Fitting an antibody to an acidic site with exposed hydrophobic side chains

A surface that mixes carboxylates with aromatic and aliphatic side chains poses a chemical problem: a binder must cover the nonpolar patches while finding partners for any charges it takes out of water. Here that surface lies across the helices and loops of an addiction module antitoxin from Cyanophyceae, and the binder is an antibody Fv.

Target: MTSVQISASDSYQDYLITSLKVPEEAAGYLDAILEEENPEPNLLLSALEDVAIALGEVKLSSEKSKLHQQKLKDFLHKQEIEVVYELSSWLKVLGLKLTVKVSED

Starting design: VH: QVQLQQSGAEVKKPGESLKISCEASGYNFRYYLMGWVRQMPGKGLEWMGIIDFRGSYRRYSPPFQGQVTITADRSITTAYLEWSSLKASDTAMYYCARVPRASPTTMPRPWGQGTLVTVSS VL: DIQMTQSPDSLAVSLGERATINCESSQTILSSSYNMYYIAWYQQKPGQPPKLLISWASFPRSGVPDRFSGSGSGTSFTLTISSLQAEDVAVYYCQQGYGGTTTFGQGTRLEIK

Modelled complex:
Amino acid sequence: MTSVQISASDSYQDYLITSLKVPEEAAGYLDAILEEENPEPNLLLSALEDVAIALGEVKLSSEKSKLHQQKLKDFLHKQEIEVVYELSSWLKVLGLKLTVKVSED
Amino acid sequence: QVQLQQSGAEVKKPGESLKISCEASGYNFRYYLMGWVRQMPGKGLEWMGIIDFRGSYRRYSPPFQGQVTITADRSITTAYLEWSSLKASDTAMYYCARVPRASPTTMPRPWGQGTLVTVSS
Amino acid sequence: DIQMTQSPDSLAVSLGERATINCESSQTILSSSYNMYYIAWYQQKPGQPPKLLISWASFPRSGVPDRFSGSGSGTSFTLTISSLQAEDVAVYYCQQGYGGTTTFGQGTRLEIK
């Protein structure tokens, strides 16, 4: 089993998770990640897991939060177009909505 | 396009104060941090510290704690590096660099053009 | 803090030959969640800011020539230039970003032999 170690309360990870507990912050965080030109592998997955931890603590019970995090891993393993619909539904549980906008040049 | 425009070169004397700037544009500053890097003449890169433009997160590398102040003005999307009393050993090139929040520790990009600070009698 | 030690401090390589730069961390920089290392490589040419070449040990940035590659595991990492070109003359830095900290290696100056 692998996990990210969370250090003392003033660690960057603690700061990040705390900041993401506000849905507007979480939405903007994901938007910024999706605008990366040459994203590292697993960057989006890492960002979605951070949001799941943060908003799961606010919106769900501890048990449901863990299950929700596992659902993310389960469906993102798939390489089918339907994963987009699963992601959309998954985000909705956390109070977030996928949208499509015209790009501003 | 992401742009980091740093203030111009400075020639100062020991004991003087100085505040140099890094103006950011072309991205949503709310979701990124700004770091500062020192490069002394002929030397390598030294991470100085990092700041959230909203002022909620600020950290210094140990050698720089108490030696310099990192601040930001969110209304003009500008980060600052400030000395209250310069020393000759502060002579260096100073870079700002944008740090993604999701990868807060790994890959500053892009970098500003640098500000050369020369401190001599 | 995690120390990053590069070797060699300087390296002279003939054009077209292979150049190898090593970087060792004082402790693990592995993300156990993603099984990837929090390490990047930068190129700095005279008078220019550093340029990010490789992230997460082995993933090249867009626009980086194919001759550049990164590898490594544990605490030992390598930047390789498979066939040195004149424009590759620069100082190269590794950088760790584990756990909310950032440190750079001391740099390796690469020159044409």

All structures and binding outcomes here are computational predictions, with nothing measured at the bench. Antibody residues are marked HC (heavy chain) or LC (light chain) and numbered sequentially along each chain; unmarked residues belong to the target. Each round is compared with the parent sequence, the best design up to that point.

1. LC R61→Y alters a CDR-L2 arginine that lies against N38 and hydrogen-bonds to its backbone. The variant ranks level with the parent sequence and is not kept. Tyrosine still covers N38, and in a shifted pose LC S62 hydrogen-bonds to N38 and LC Y34 to S46, perhaps offsetting the lost backbone bond.

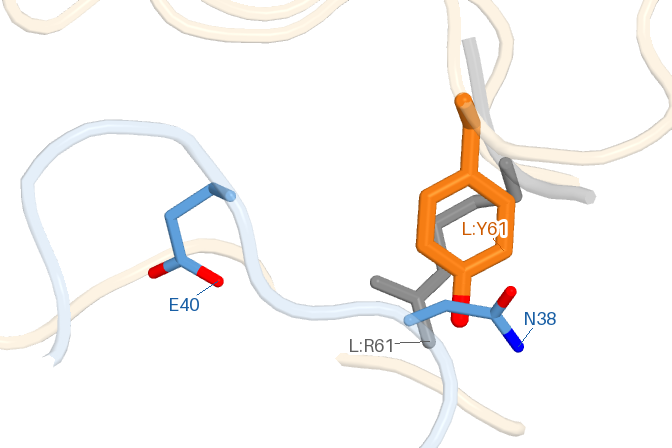
LC R61→Y near N38 and E40, with the old side chain in gray, the new one in orange and target residues in blue. Here and below, any dashes link polar atoms that lie close in one sampled model; the description keeps to bonds found in a majority of the models.

2. HC Y57→L replaces a CDR-H2 ring that rests on Y12 and Y15. The result is a poorer predicted binder and is dropped. The model cannot place it with confidence, so its contacts are unknown; a branched side chain may fit these two tyrosines less well than a flat ring.

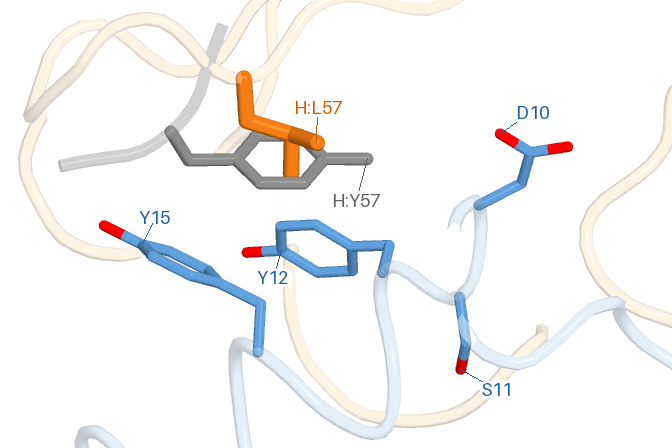
HC Y57→L with D10, S11, Y12 and Y15.

3. HC Y31→M, HC S56→P and HC R101→K come together. In CDR-H1, HC Y31 lies on G28 and Y29; HC S56 grazes Y15; and in CDR-H3, HC R101 touches Y29, bonds to Y12 through the backbone and pairs with E25. The variant ranks higher and becomes the parent sequence. The pose moves, with HC M31 reaching Y29, A32, I33 and L43, HC P56 settling on Y15, and HC K101 on Y12. Wider nonpolar contact may outweigh the lost salt bridge, though no single mutation can be credited.

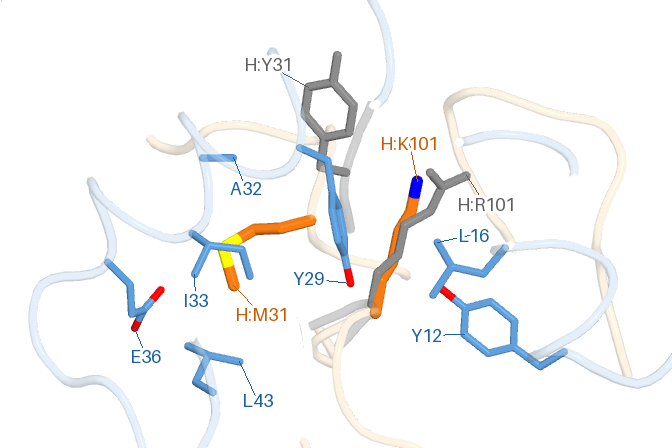
HC Y31→M and HC R101→K with Y12, Y29, A32, I33 and L43, the old binder superposed on the new pose.

4. HC D52→Y changes a CDR-H2 aspartate that touches Y15 and hydrogen-bonds to it. This design ranks lower and is set aside. The new ring meets Y15 without the hydrogen bond, and the shifted pose takes HC M31 off I33. A small hydrogen-bond acceptor probably suits this spot better than a bulky ring.

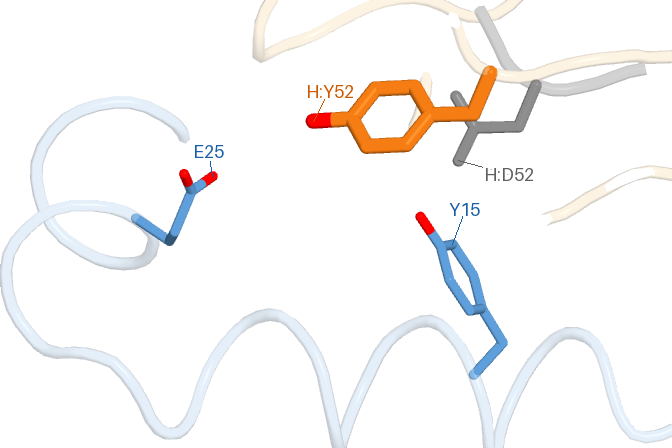
HC D52→Y with Y15 and E25.

5. HC N28→L, HC Y32→F and LC F59→R alter residues that respectively touch A32, hydrogen-bond to E36 and rest on P41. Together they make a poorer predicted binder, and the parent sequence stays. LC R59 still reaches P41, but neither new HC residue holds a lasting contact. Phenylalanine lacks the hydroxyl that engaged E36, one plausible cost among the three mutations.

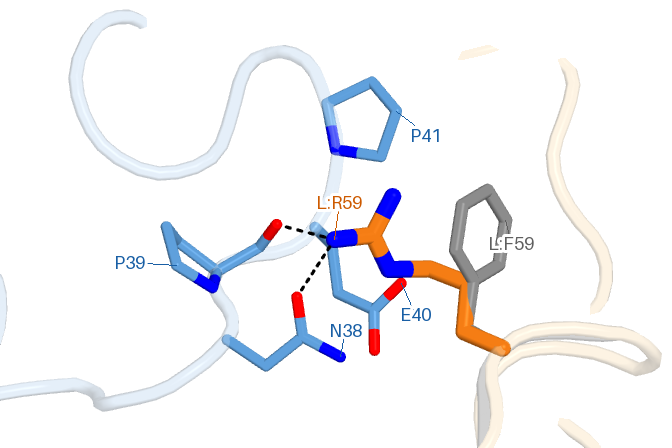
LC F59→R with N38, P39, E40 and P41, the old binder superposed on the new pose.

6. HC D52→N and HC Y57→E change the hydrogen-bond partner of Y15 and the ring on Y12 and Y15, while HC S103→A changes a CDR-H3 serine that skims S46. The combination ranks far lower and is discarded. No reliable pose emerges. Trading the ring for a carboxylate beside an acidic target is a likely liability, but the other mutations may share the blame.

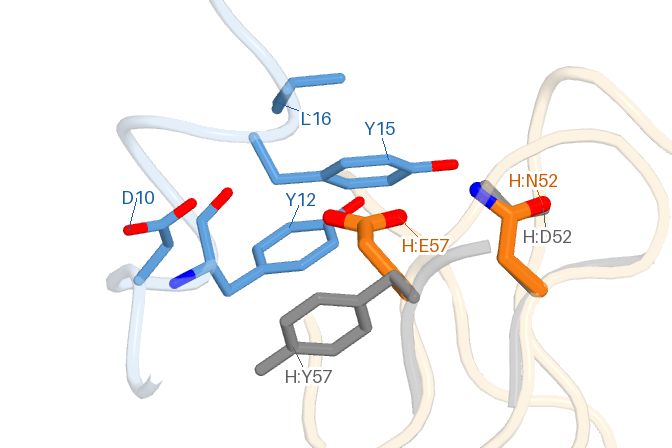
HC Y57→E and HC D52→N with D10, Y12, Y15 and L16, the variant superposed on the earlier design's pose.

7. This round combines HC K101→Y, LC Y34→M and LC S62→Y. HC K101 lies on Y12, and LC S62 is at the fringe of N38; in CDR-L1, LC Y34 covers N42, L45 and S46 and hydrogen-bonds to E49. The variant is a poorer predicted binder and is not retained. HC Y101 touches Y12 and L16, and LC Y62 meets N38, but LC M34 keeps only N42. Losing the ring and hydroxyl there may cost more than the additions return.

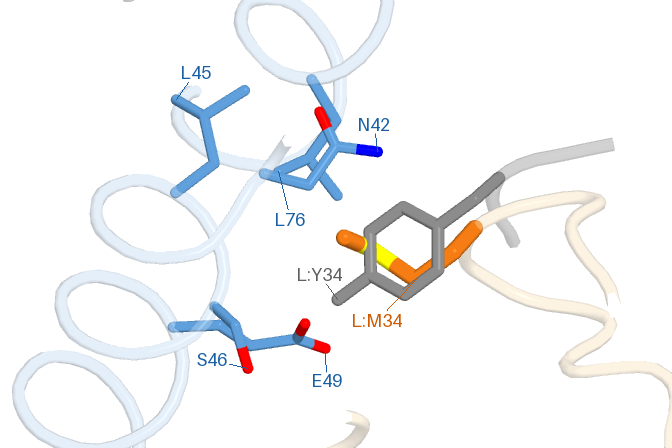
LC Y34→M with N42, L45, S46 and E49.

8. HC R54→G and HC P100→K are joined by LC R61→Y. HC R54 pairs with E25, HC P100 in CDR-H3 hardly reaches E40, and LC R61 now pairs with E40 besides contacting N38. The design ranks higher, and all three mutations carry forward. In a shifted pose, HC K100 forms a salt bridge with E36 and a hydrogen bond to the A32 backbone, HC G54 brushes Y15, and LC Y61 stays on N38. The lysine may compensate for both lost arginines, though its effect is not isolated.

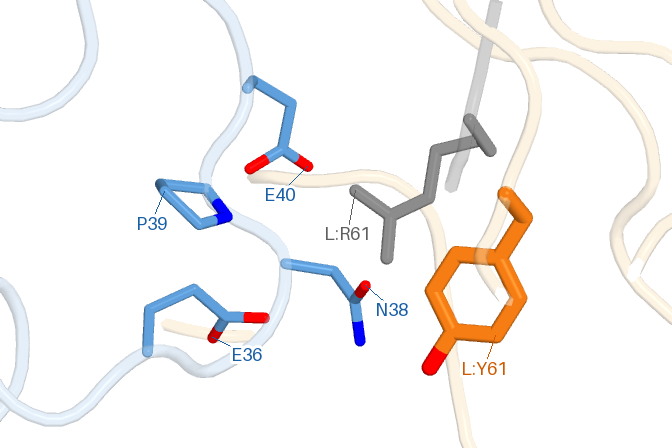
LC R61→Y with E36, N38, P39 and E40.

9. The mutations are HC S103→D, HC R109→K and LC F59→I. HC S103 now hydrogen-bonds to Q13 and, through the backbone, to S46; HC R109 pairs with E36 and E40; LC F59 sits on P41. A much poorer predicted binder results and is dropped. With no dependable pose, the cause is uncertain: aspartate near D50, a changed reach to the glutamates and the missing ring could each contribute.

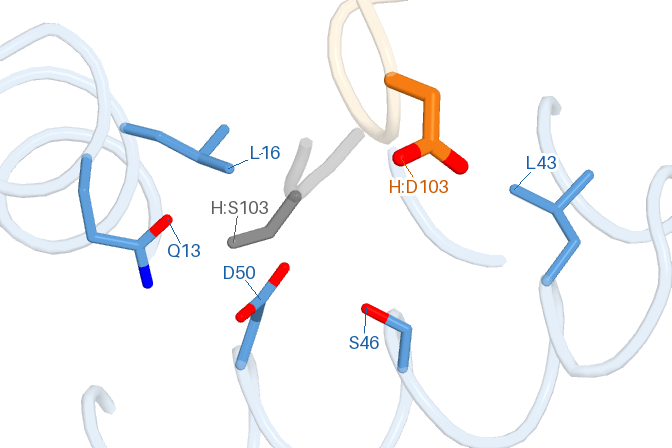
HC S103→D with Q13, S46 and D50, the variant superposed on the earlier design's pose.

10. HC K100→N, HC A102→Y and HC M107→N all fall in CDR-H3, where the lysine engages E36 and A32, the alanine makes a backbone hydrogen bond with Y12, and the methionine grazes E40. The variant ranks far below the parent sequence, which stands. HC Y102 gains contacts with L16, L20, Y29 and S46, but both asparagines only skim the target, and the shifted HC S103 leaves Q13 and S46 for E40. The added contacts apparently cannot repay the lost salt bridge and the rearrangement.

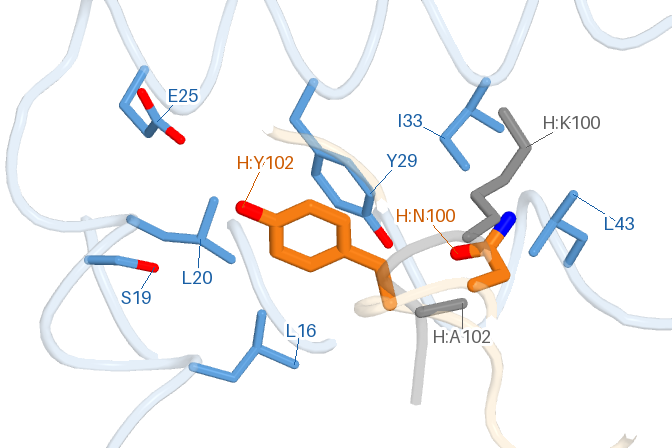
HC A102→Y and HC K100→N with L16, L20, Y29, I33 and L43.

11. LC Y34→R, LC S55→Y and LC Y61→W enlarge or recharge the light-chain face. LC Y34 contacts N42, L43 and S46, framework residue LC S55 is marginal to E40, and LC Y61 rests on N38. This set ranks much lower and is abandoned. Its pose is too uncertain to read; loss of the CDR-L1 ring and crowding by the larger side chains are both possible causes.

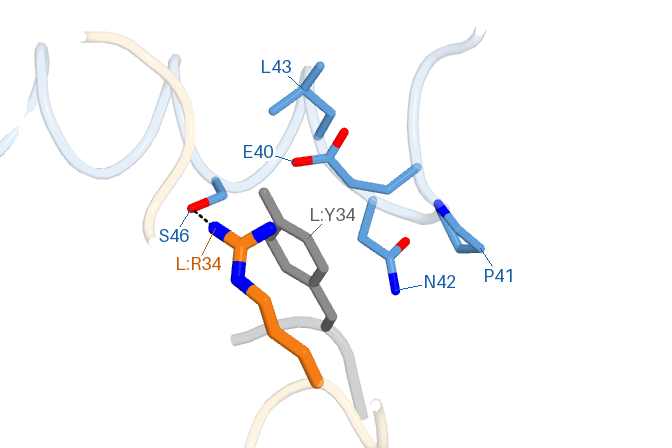
LC Y34→R with E40, P41, N42, L43 and S46.

12. HC L33→M changes a CDR-H1 leucine lying against Y12. The mutant is a poorer predicted binder, so leucine stays. Methionine touches the same residue, and the contacts leave the difference unexplained; its more flexible chain may simply fit less snugly.

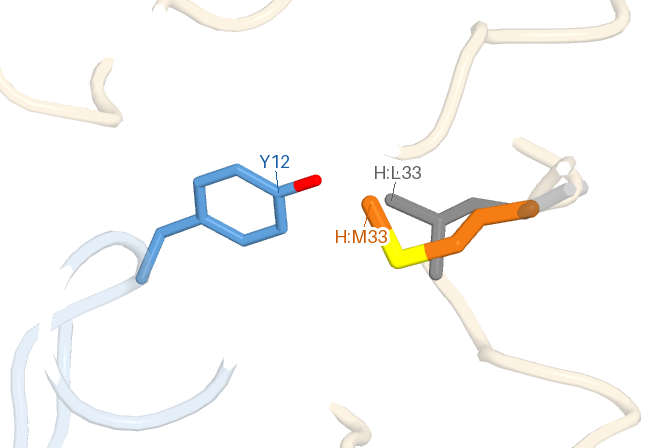
HC L33→M beside Y12.

13. HC F53→P alters a CDR-H2 residue with no lasting target contact. The variant is a better predicted binder and takes over as the parent sequence. Proline makes no stable contact either, but the pose shifts: HC Y32 lies on A32 and bonds to its backbone, HC R98 pairs with E36, and HC M31 and HC K100 release A32. The benefit seems indirect, perhaps through the shape of the loop.

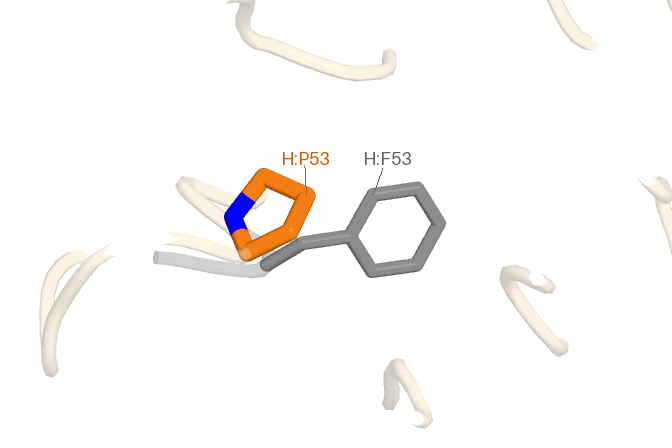
HC F53→P, with no target residue near enough to be drawn.

14. LC S33→K lengthens a CDR-L1 residue that has no regular partner on the target. The ranking is essentially unchanged, and the mutation is not kept. Lysine does form a salt bridge with E49, but an exposed ion pair may barely repay the water it displaces.

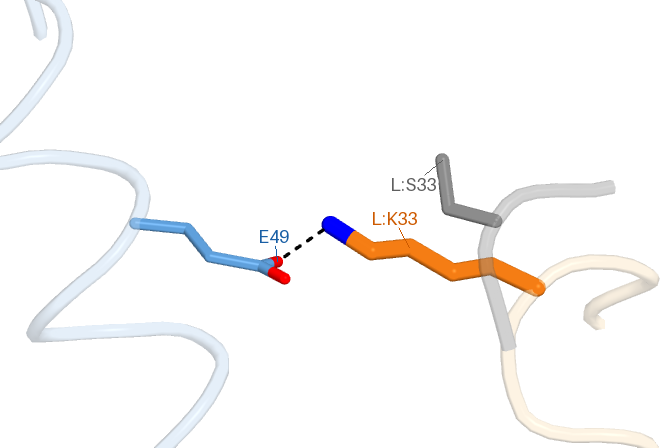
LC S33→K beside E49.

15. HC G55→F, HC S103→M and LC Y98→S change a CDR-H2 glycine at the edge of Y15, the serine bonded to Q13 and S46, and a CDR-L3 tyrosine without lasting contact. The variant is about as good a predicted binder as the parent sequence, which remains. HC F55 covers Y15, T18 and S19, HC M103 meets Y12, and LC S98 stays unengaged. These gains may cancel against the serine's lost bonds and a shift that parts HC P56 from Y15 and breaks the bridge from HC K100 to E36.

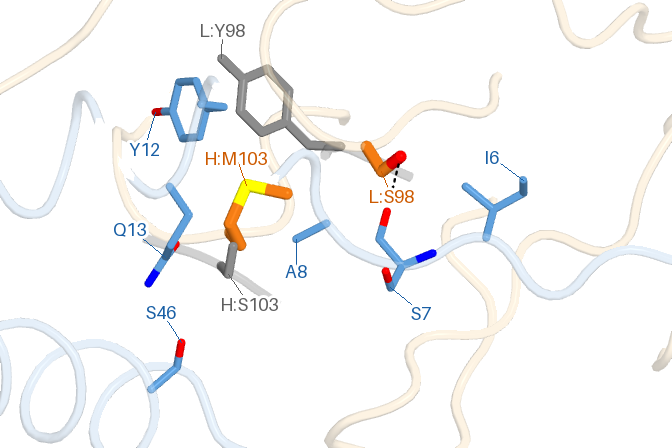
HC S103→M and LC Y98→S with I6, Y12, Q13 and S46.

16. HC Y57→F removes the hydroxyl from the ring on Y12 and Y15. The two designs rank about equally, and tyrosine is retained. Phenylalanine keeps both contacts. Taken with the lower rank of leucine in round 2, this suggests that the aromatic ring matters more than its hydroxyl.

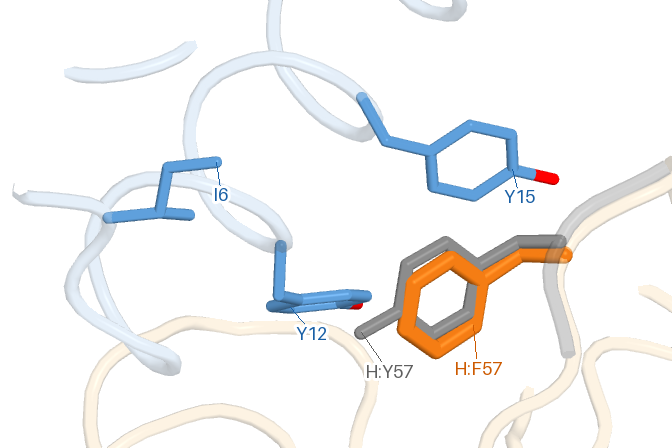
HC Y57→F with I6, Y12 and Y15.

The best design is the product of round 13, carrying HC Y31→M, HC F53→P, HC R54→G, HC S56→P, HC P100→K, HC R101→K and LC R61→Y. It is a far better predicted binder than the start, with a moderately confident interface.

Final design: VH: QVQLQQSGAEVKKPGESLKISCEASGYNFRMYLMGWVRQMPGKGLEWMGIIDPGGPYRRYSPPFQGQVTITADRSITTAYLEWSSLKASDTAMYYCARVKKASPTTMPRPWGQGTLVTVSS VL: DIQMTQSPDSLAVSLGERATINCESSQTILSSSYNMYYIAWYQQKPGQPPKLLISWASFPYSGVPDRFSGSGSGTSFTLTISSLQAEDVAVYYCQQGYGGTTTFGQGTRLEIK

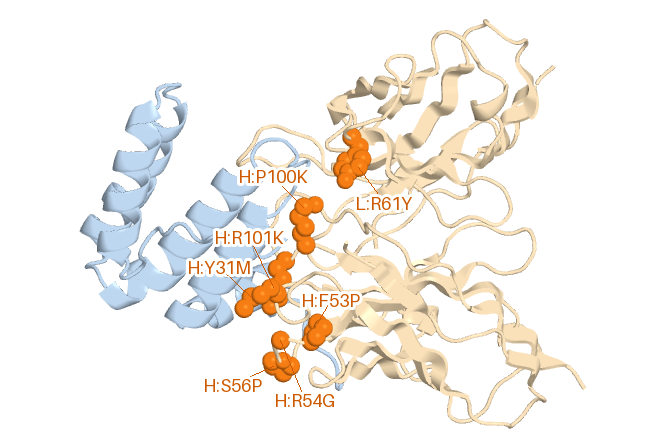
The whole final complex, with the target in pale blue, the binder in pale orange and side chains that differ from the start as orange spheres.

What does this target want? Around Y12 and Y15, the predictions favor an aromatic ring at HC 57, leucine at HC 33 and a small hydrogen-bond acceptor at HC 52, with proline at HC 53 helping indirectly. The acidic side is met by positive charge, with HC K100 at E36 and E40, HC R98 at E36 and HC R30 at E25, and by the hydroxyl of HC Y32 at E36. On the light chain, the favored designs keep rings at LC 56 and LC 59 over E40 and P41, and at LC 34 along N42 to E49, though the evidence for LC 34 and LC 59 comes from combined mutations and LC 56 is never varied.

The predictions argue against leucine at HC 57, a bulky ring at HC 52 and, more tentatively, new carboxylates at HC 57 or HC 103 and loss of the charge at HC 100. They give little reason to add a peripheral salt bridge, or to buy new packing at the expense of established polar contacts.